# Mutations at a nanobody interface with a bacterial CaMKII association domain

The binder covers a surface formed by helices near the target's N terminus and a loop near its C terminus. The target is a Rhodospirillaceae bacterium protein containing a calcium/calmodulin-dependent protein kinase II (CaMKII) association domain. All structures and outcomes here are computational predictions, untested by experiment.

Target sequence: MKAVEFAANWVGVVNKKSVTQILGLYSESATLLPTFSAVPAKGHNQIETYFRKLLSRDAVAVELDDGSVSVDDISANIRATYGTYTFLYSEQGVQKSFPARFTFVLDTDKLAPIIHHHSSLIPPSP

Starting nanobody: QVQLVESGGALVQPGGSLRLSCAASGFTSEIFISRWYRQAPGKEREWVAGMNIIINKISYEDSVKGRFTISRDDARNTVYLQMNSLKPEDTAVYYCNVLSDRSYWGQGTQVTVSS

Numbering is sequential along each chain rather than by an antibody scheme. Each mutant is built from, and compared with, the best design so far, called the reference.

## p.Ile33Met

Binder Ile33, in CDR1, rests against target Gly24 and Leu111. With methionine, predicted binding is judged far better, and this mutant becomes the reference. Met33 keeps both partners, while binder Ser59 gains contact with Leu111 and binder Leu99 slips from target Thr20. A longer, unbranched side chain probably fits better over the small glycine.

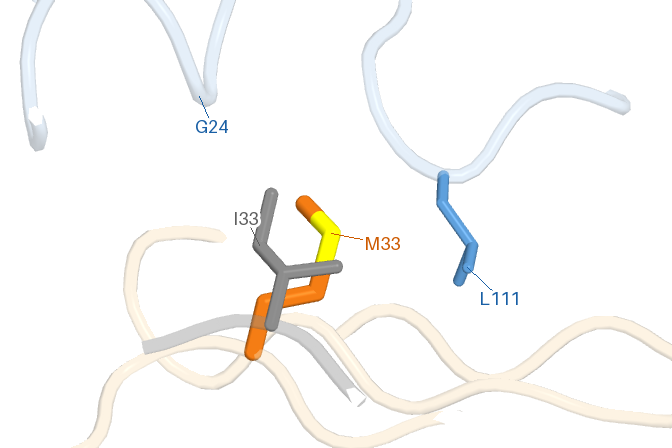
The p.Ile33Met site with target Gly24 and Leu111; in all close-ups the old side chain is gray, the new one orange and target residues blue. Dashes in these pictures mark polar contacts in a single prediction; the description keeps to bonds found in a majority of the models.

## p.Asp101Asn

Binder Asp101, in CDR3, only grazes target Thr20. With asparagine, modelled binding becomes much worse. Asn101 makes a backbone hydrogen bond to Thr20, so the contacts do not explain the loss.

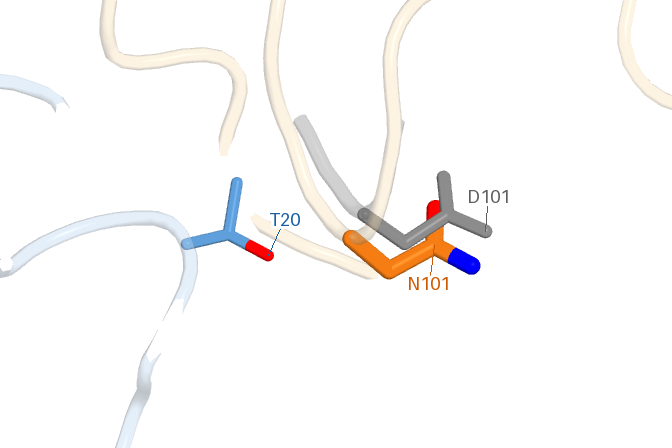
The p.Asp101Asn site with target Thr20.

## p.Ile55Leu/p.Ser59Asn

In CDR2, Ile55 lies against target Met1 and Pro113, while Ser59 touches target Leu111 and hydrogen-bonds to the Asp109 backbone. Predicted affinity after these mutations is sharply reduced. No reliable binding position emerges. Either the altered branching or the larger amide could be responsible.

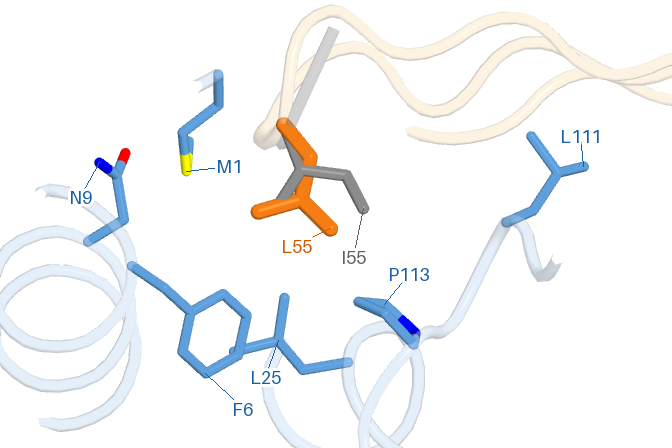
The p.Ile55Leu site with target Met1, Phe6, Asn9, Leu25, Leu111 and Pro113.

## p.Phe32Thr

Binder Phe32, in CDR1, covers target Thr20 and Gln21. The prediction for threonine signals a large affinity loss. The nanobody's placement becomes uncertain, plausibly because a small side chain cannot replace the ring's broad contact with the helix.

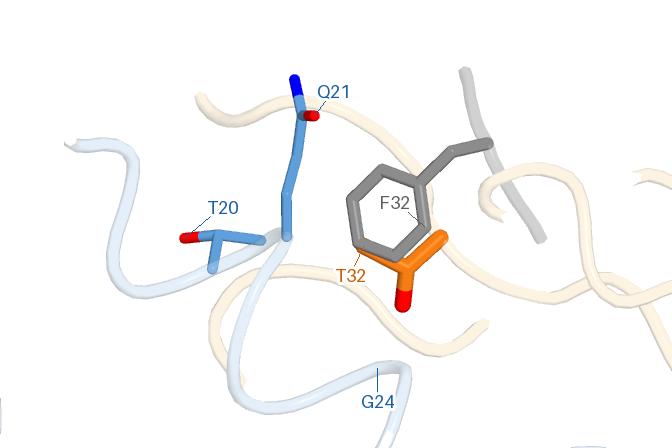
The p.Phe32Thr site with target Thr20, Gln21 and Gly24.

## p.Asp101Gln

Glutamine replaces binder Asp101, at the fringe of target Thr20. The mutant's modelled grip is far looser. Gln101 remains just as peripheral. Both amides tried here remove a negative charge, which may matter in ways direct contacts do not reveal.

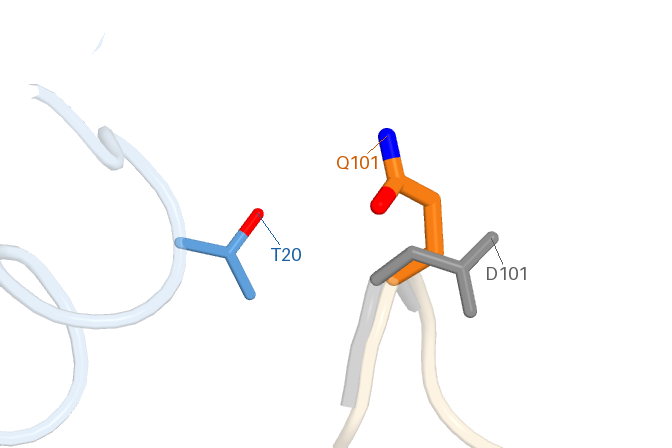
The p.Asp101Gln site with target Thr20.

## p.Arg35Gln/p.Ile54Leu

Arg35, in CDR1, touches target Leu111; Ile54, in CDR2, touches target Gln21 and makes a backbone hydrogen bond to Asn9. Predicted binding under these mutations is improved, and both enter the reference. The earlier contacts persist, Leu54 also reaches target Val13 and Leu25, and binder Ile55 meets target Phe6. Fuller hydrophobic packing may explain the gain, as may removing a charge beside Leu111; neither mutation is tested alone.

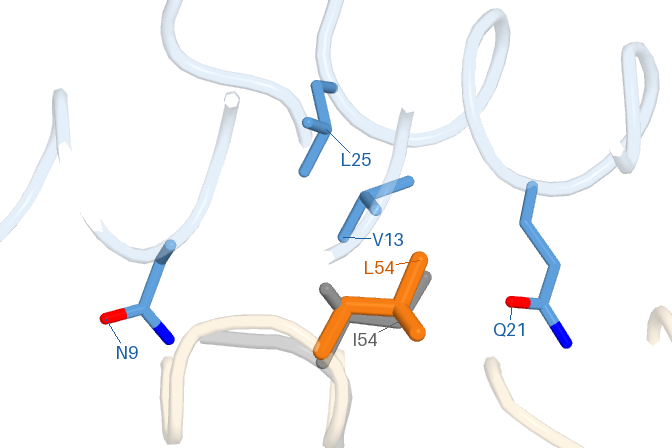
The p.Ile54Leu site with target Asn9, Val13, Gln21 and Leu25.

## p.Gly50Tyr

Binder Gly50, in CDR2, just brushes target Leu111. Against the reference, the tyrosine mutant's computed binding is much worse. No dependable complex is obtained, suggesting too little room for a ring beside the target loop.

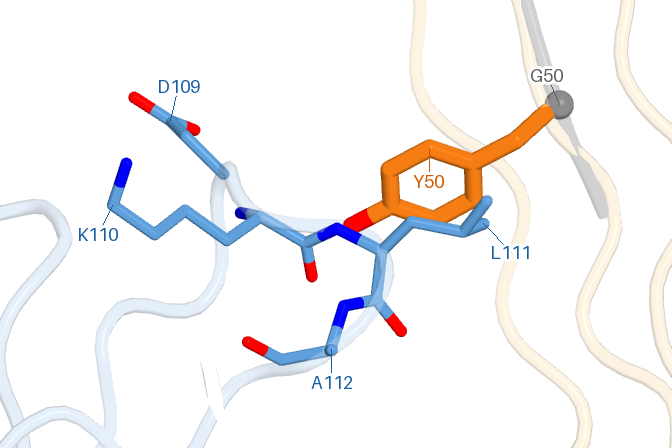
The p.Gly50Tyr mutant laid onto the reference pose, with target Asp109, Lys110, Leu111 and Ala112.

## p.Asn52Trp

Binder Asn52, in CDR2, hydrogen-bonds to the backbones of target Gly24 and Leu111 and leans against the latter. With tryptophan, predicted binding falls steeply. The binding arrangement is unresolved, probably because the bulky indole cannot reproduce the amide's bridge between helix and loop.

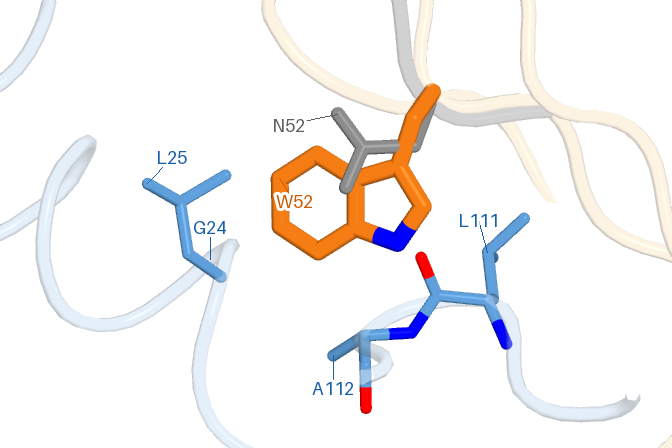
The p.Asn52Trp mutant laid onto the reference pose, with target Gly24, Leu25, Leu111 and Ala112.

## p.Ile55Arg

Binder Ile55 now nestles among target Met1, Phe6 and Pro113. With arginine, expected affinity is greatly reduced. The nanobody finds no convincing position, consistent with the cost of forcing a long, charged side chain into a nonpolar patch.

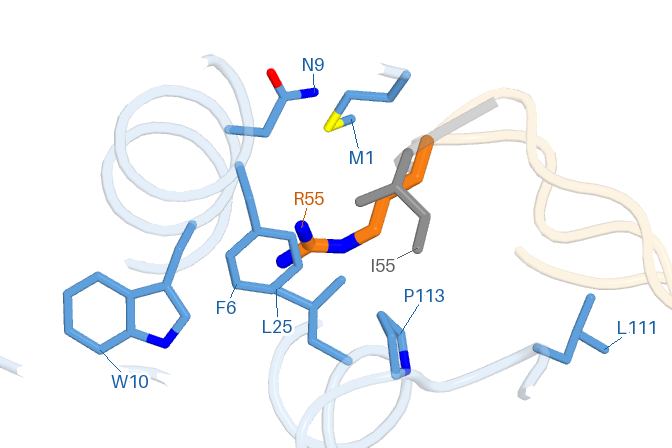
The p.Ile55Arg mutant laid onto the reference pose, with target Met1, Phe6, Asn9, Trp10, Leu25, Leu111 and Pro113.

## p.Phe32Asp/p.Ile55Val

Binder Phe32 contacts target Thr20 and Gln21, and Ile55 contacts target Met1, Phe6 and Pro113. The prediction for this pair points to a large affinity loss. Val55 keeps its partners; Asp32 hydrogen-bonds to Gln21 but leaves Thr20. Binder Glu30 loses its hydrogen bond to Gln21, and Leu54 parts from target Val13. New contacts, from binder Lys57 to target Asp109 and Lys110 and from binder Leu99 to Thr20, apparently do not compensate. Losing the ring is a likely cause, given p.Phe32Thr, although valine may contribute.

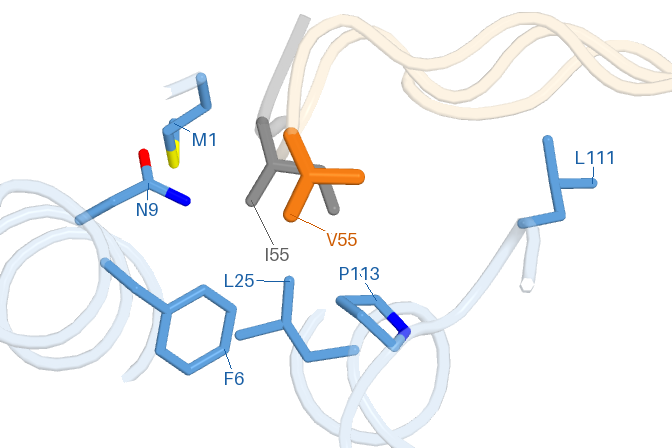
The p.Ile55Val site with target Met1, Phe6, Asn9, Leu25, Leu111 and Pro113.

## p.Asn56Asp

Binder Asn56, in CDR2, has only slight contact with target Met1. With aspartate, the modelled grip is essentially no tighter or looser, so the reference stands. Asp56 is equally marginal, and its charge probably faces solvent.

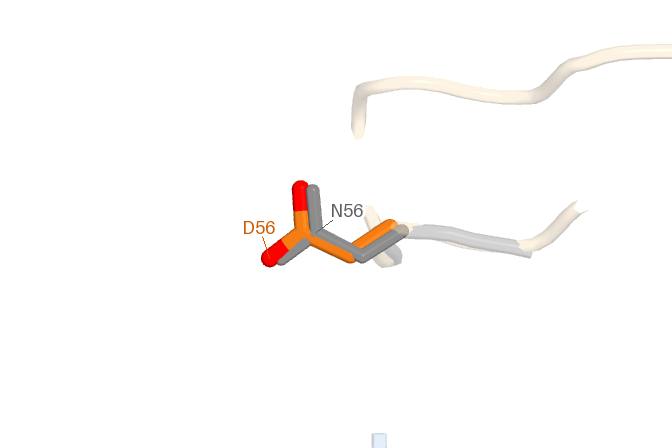
The p.Asn56Asp site, with no target residue close enough to draw.

## p.Gly50Asp/p.Asp101Glu

Binder Gly50 and Asp101 lightly touch target Leu111 and Thr20, respectively. Predicted binding under these mutations is severely impaired. The complex cannot be reliably placed. Aspartate may crowd Leu111, as proposed for tyrosine, but glutamate could also be harmful despite conserving the charge.

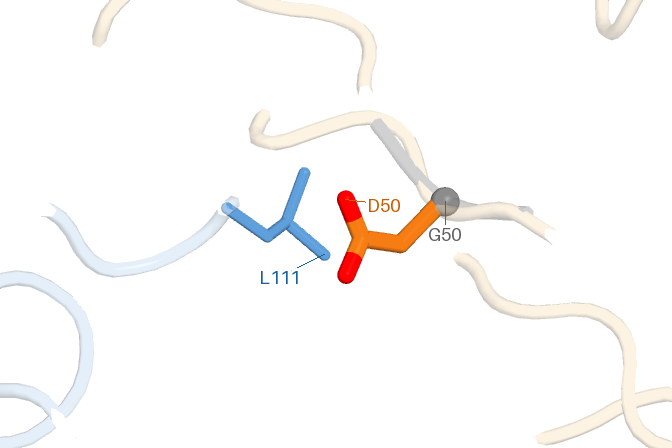
The p.Gly50Asp mutant laid onto the reference pose, with target Leu111.

## p.Lys57His

Binder Lys57, in CDR2, lies along target Leu111 and hydrogen-bonds to the Thr108 backbone. With histidine, computed binding is judged better, and the mutant becomes the reference. His57 keeps these interactions, adds a hydrogen bond to the target's Lys110 backbone, and presses against Met1 and Thr108. Its compact ring seems to suit the loop by combining packing with polar contacts.

Elsewhere, binder Ile55 reaches target Leu25, Asn56 forms a backbone-to-backbone hydrogen bond with Met1, and framework Lys65 makes a salt bridge with target Asp109. Binder Leu54 loses its hydrogen bond to target Asn9.

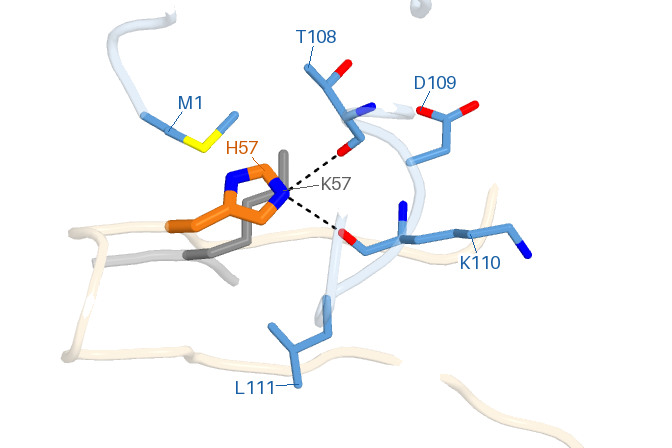
The p.Lys57His site with target Met1, Thr108, Asp109, Lys110 and Leu111.

## p.Ser59Thr/p.Leu99Glu

Binder Ser59 hydrogen-bonds to the backbone of target Asp109, while Leu99, in CDR3, skims target Thr20. With both mutations, predicted binding stays about where it was, and neither is retained. Thr59 trades the hydrogen bond for packing against Asp109 and Lys110, and Glu99 makes no lasting contact. Both changes may be minor, or their effects may cancel.

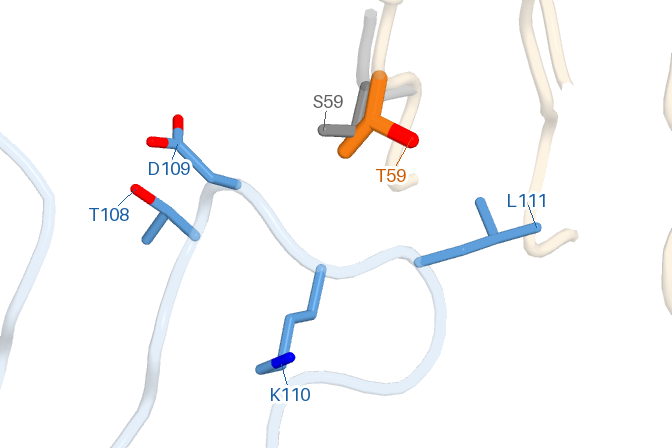
The p.Ser59Thr site with target Thr108, Asp109, Lys110 and Leu111.

## p.Glu30Thr

Binder Glu30, in CDR1, hydrogen-bonds to target Gln21. With threonine, expected affinity is essentially unchanged, and the reference is kept. Thr30 has no persistent target contact, suggesting that the lost bond contributes little.

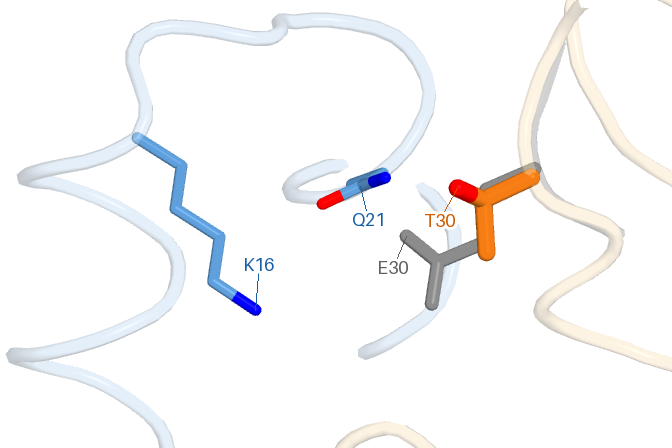
The p.Glu30Thr site with target Lys16 and Gln21.

## The resulting design

The best design carries p.Ile33Met/p.Arg35Gln/p.Ile54Leu/p.Lys57His. It is predicted to bind far better than the starting nanobody, with a confidently modelled interface.

Final nanobody: QVQLVESGGALVQPGGSLRLSCAASGFTSEIFMSQWYRQAPGKEREWVAGMNILINHISYEDSVKGRFTISRDDARNTVYLQMNSLKPEDTAVYYCNVLSDRSYWGQGTQVTVSS

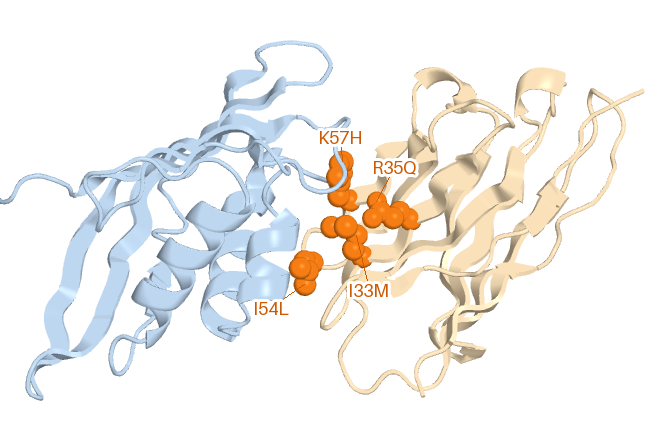
The whole final complex, with the target pale blue, the binder pale orange and side chains that differ from the start as orange spheres.

## What the target wants from a binder

The predictions favor an interface carried by CDR1 and CDR2. Against the target's helices, they favor an aromatic ring at binder position 32 over Thr20 and Gln21, and flexible methionine at 33 between Gly24 and Leu111. Hydrophobic Leu54 and Ile55 cover the patch including target Phe6, Val13 and Leu25, although the benefit of Leu54 is seen only together with neutral Gln35.

Along the target loop from Thr108 to Leu111, the models prefer compact hydrogen-bonding side chains, notably binder Asn52 and His57, with room left by Gly50. Binder Lys65 pairs with target Asp109; the nearby like charge of binder Asp62 remains untested.

The predictions argue against bulk at binder positions 50 and 52, arginine at 55, small polar residues at 32, and replacing Asp101, whose role is unexplained. They tolerate Thr30, Asp56 and the Thr59/Glu99 pair, without a clear gain from any.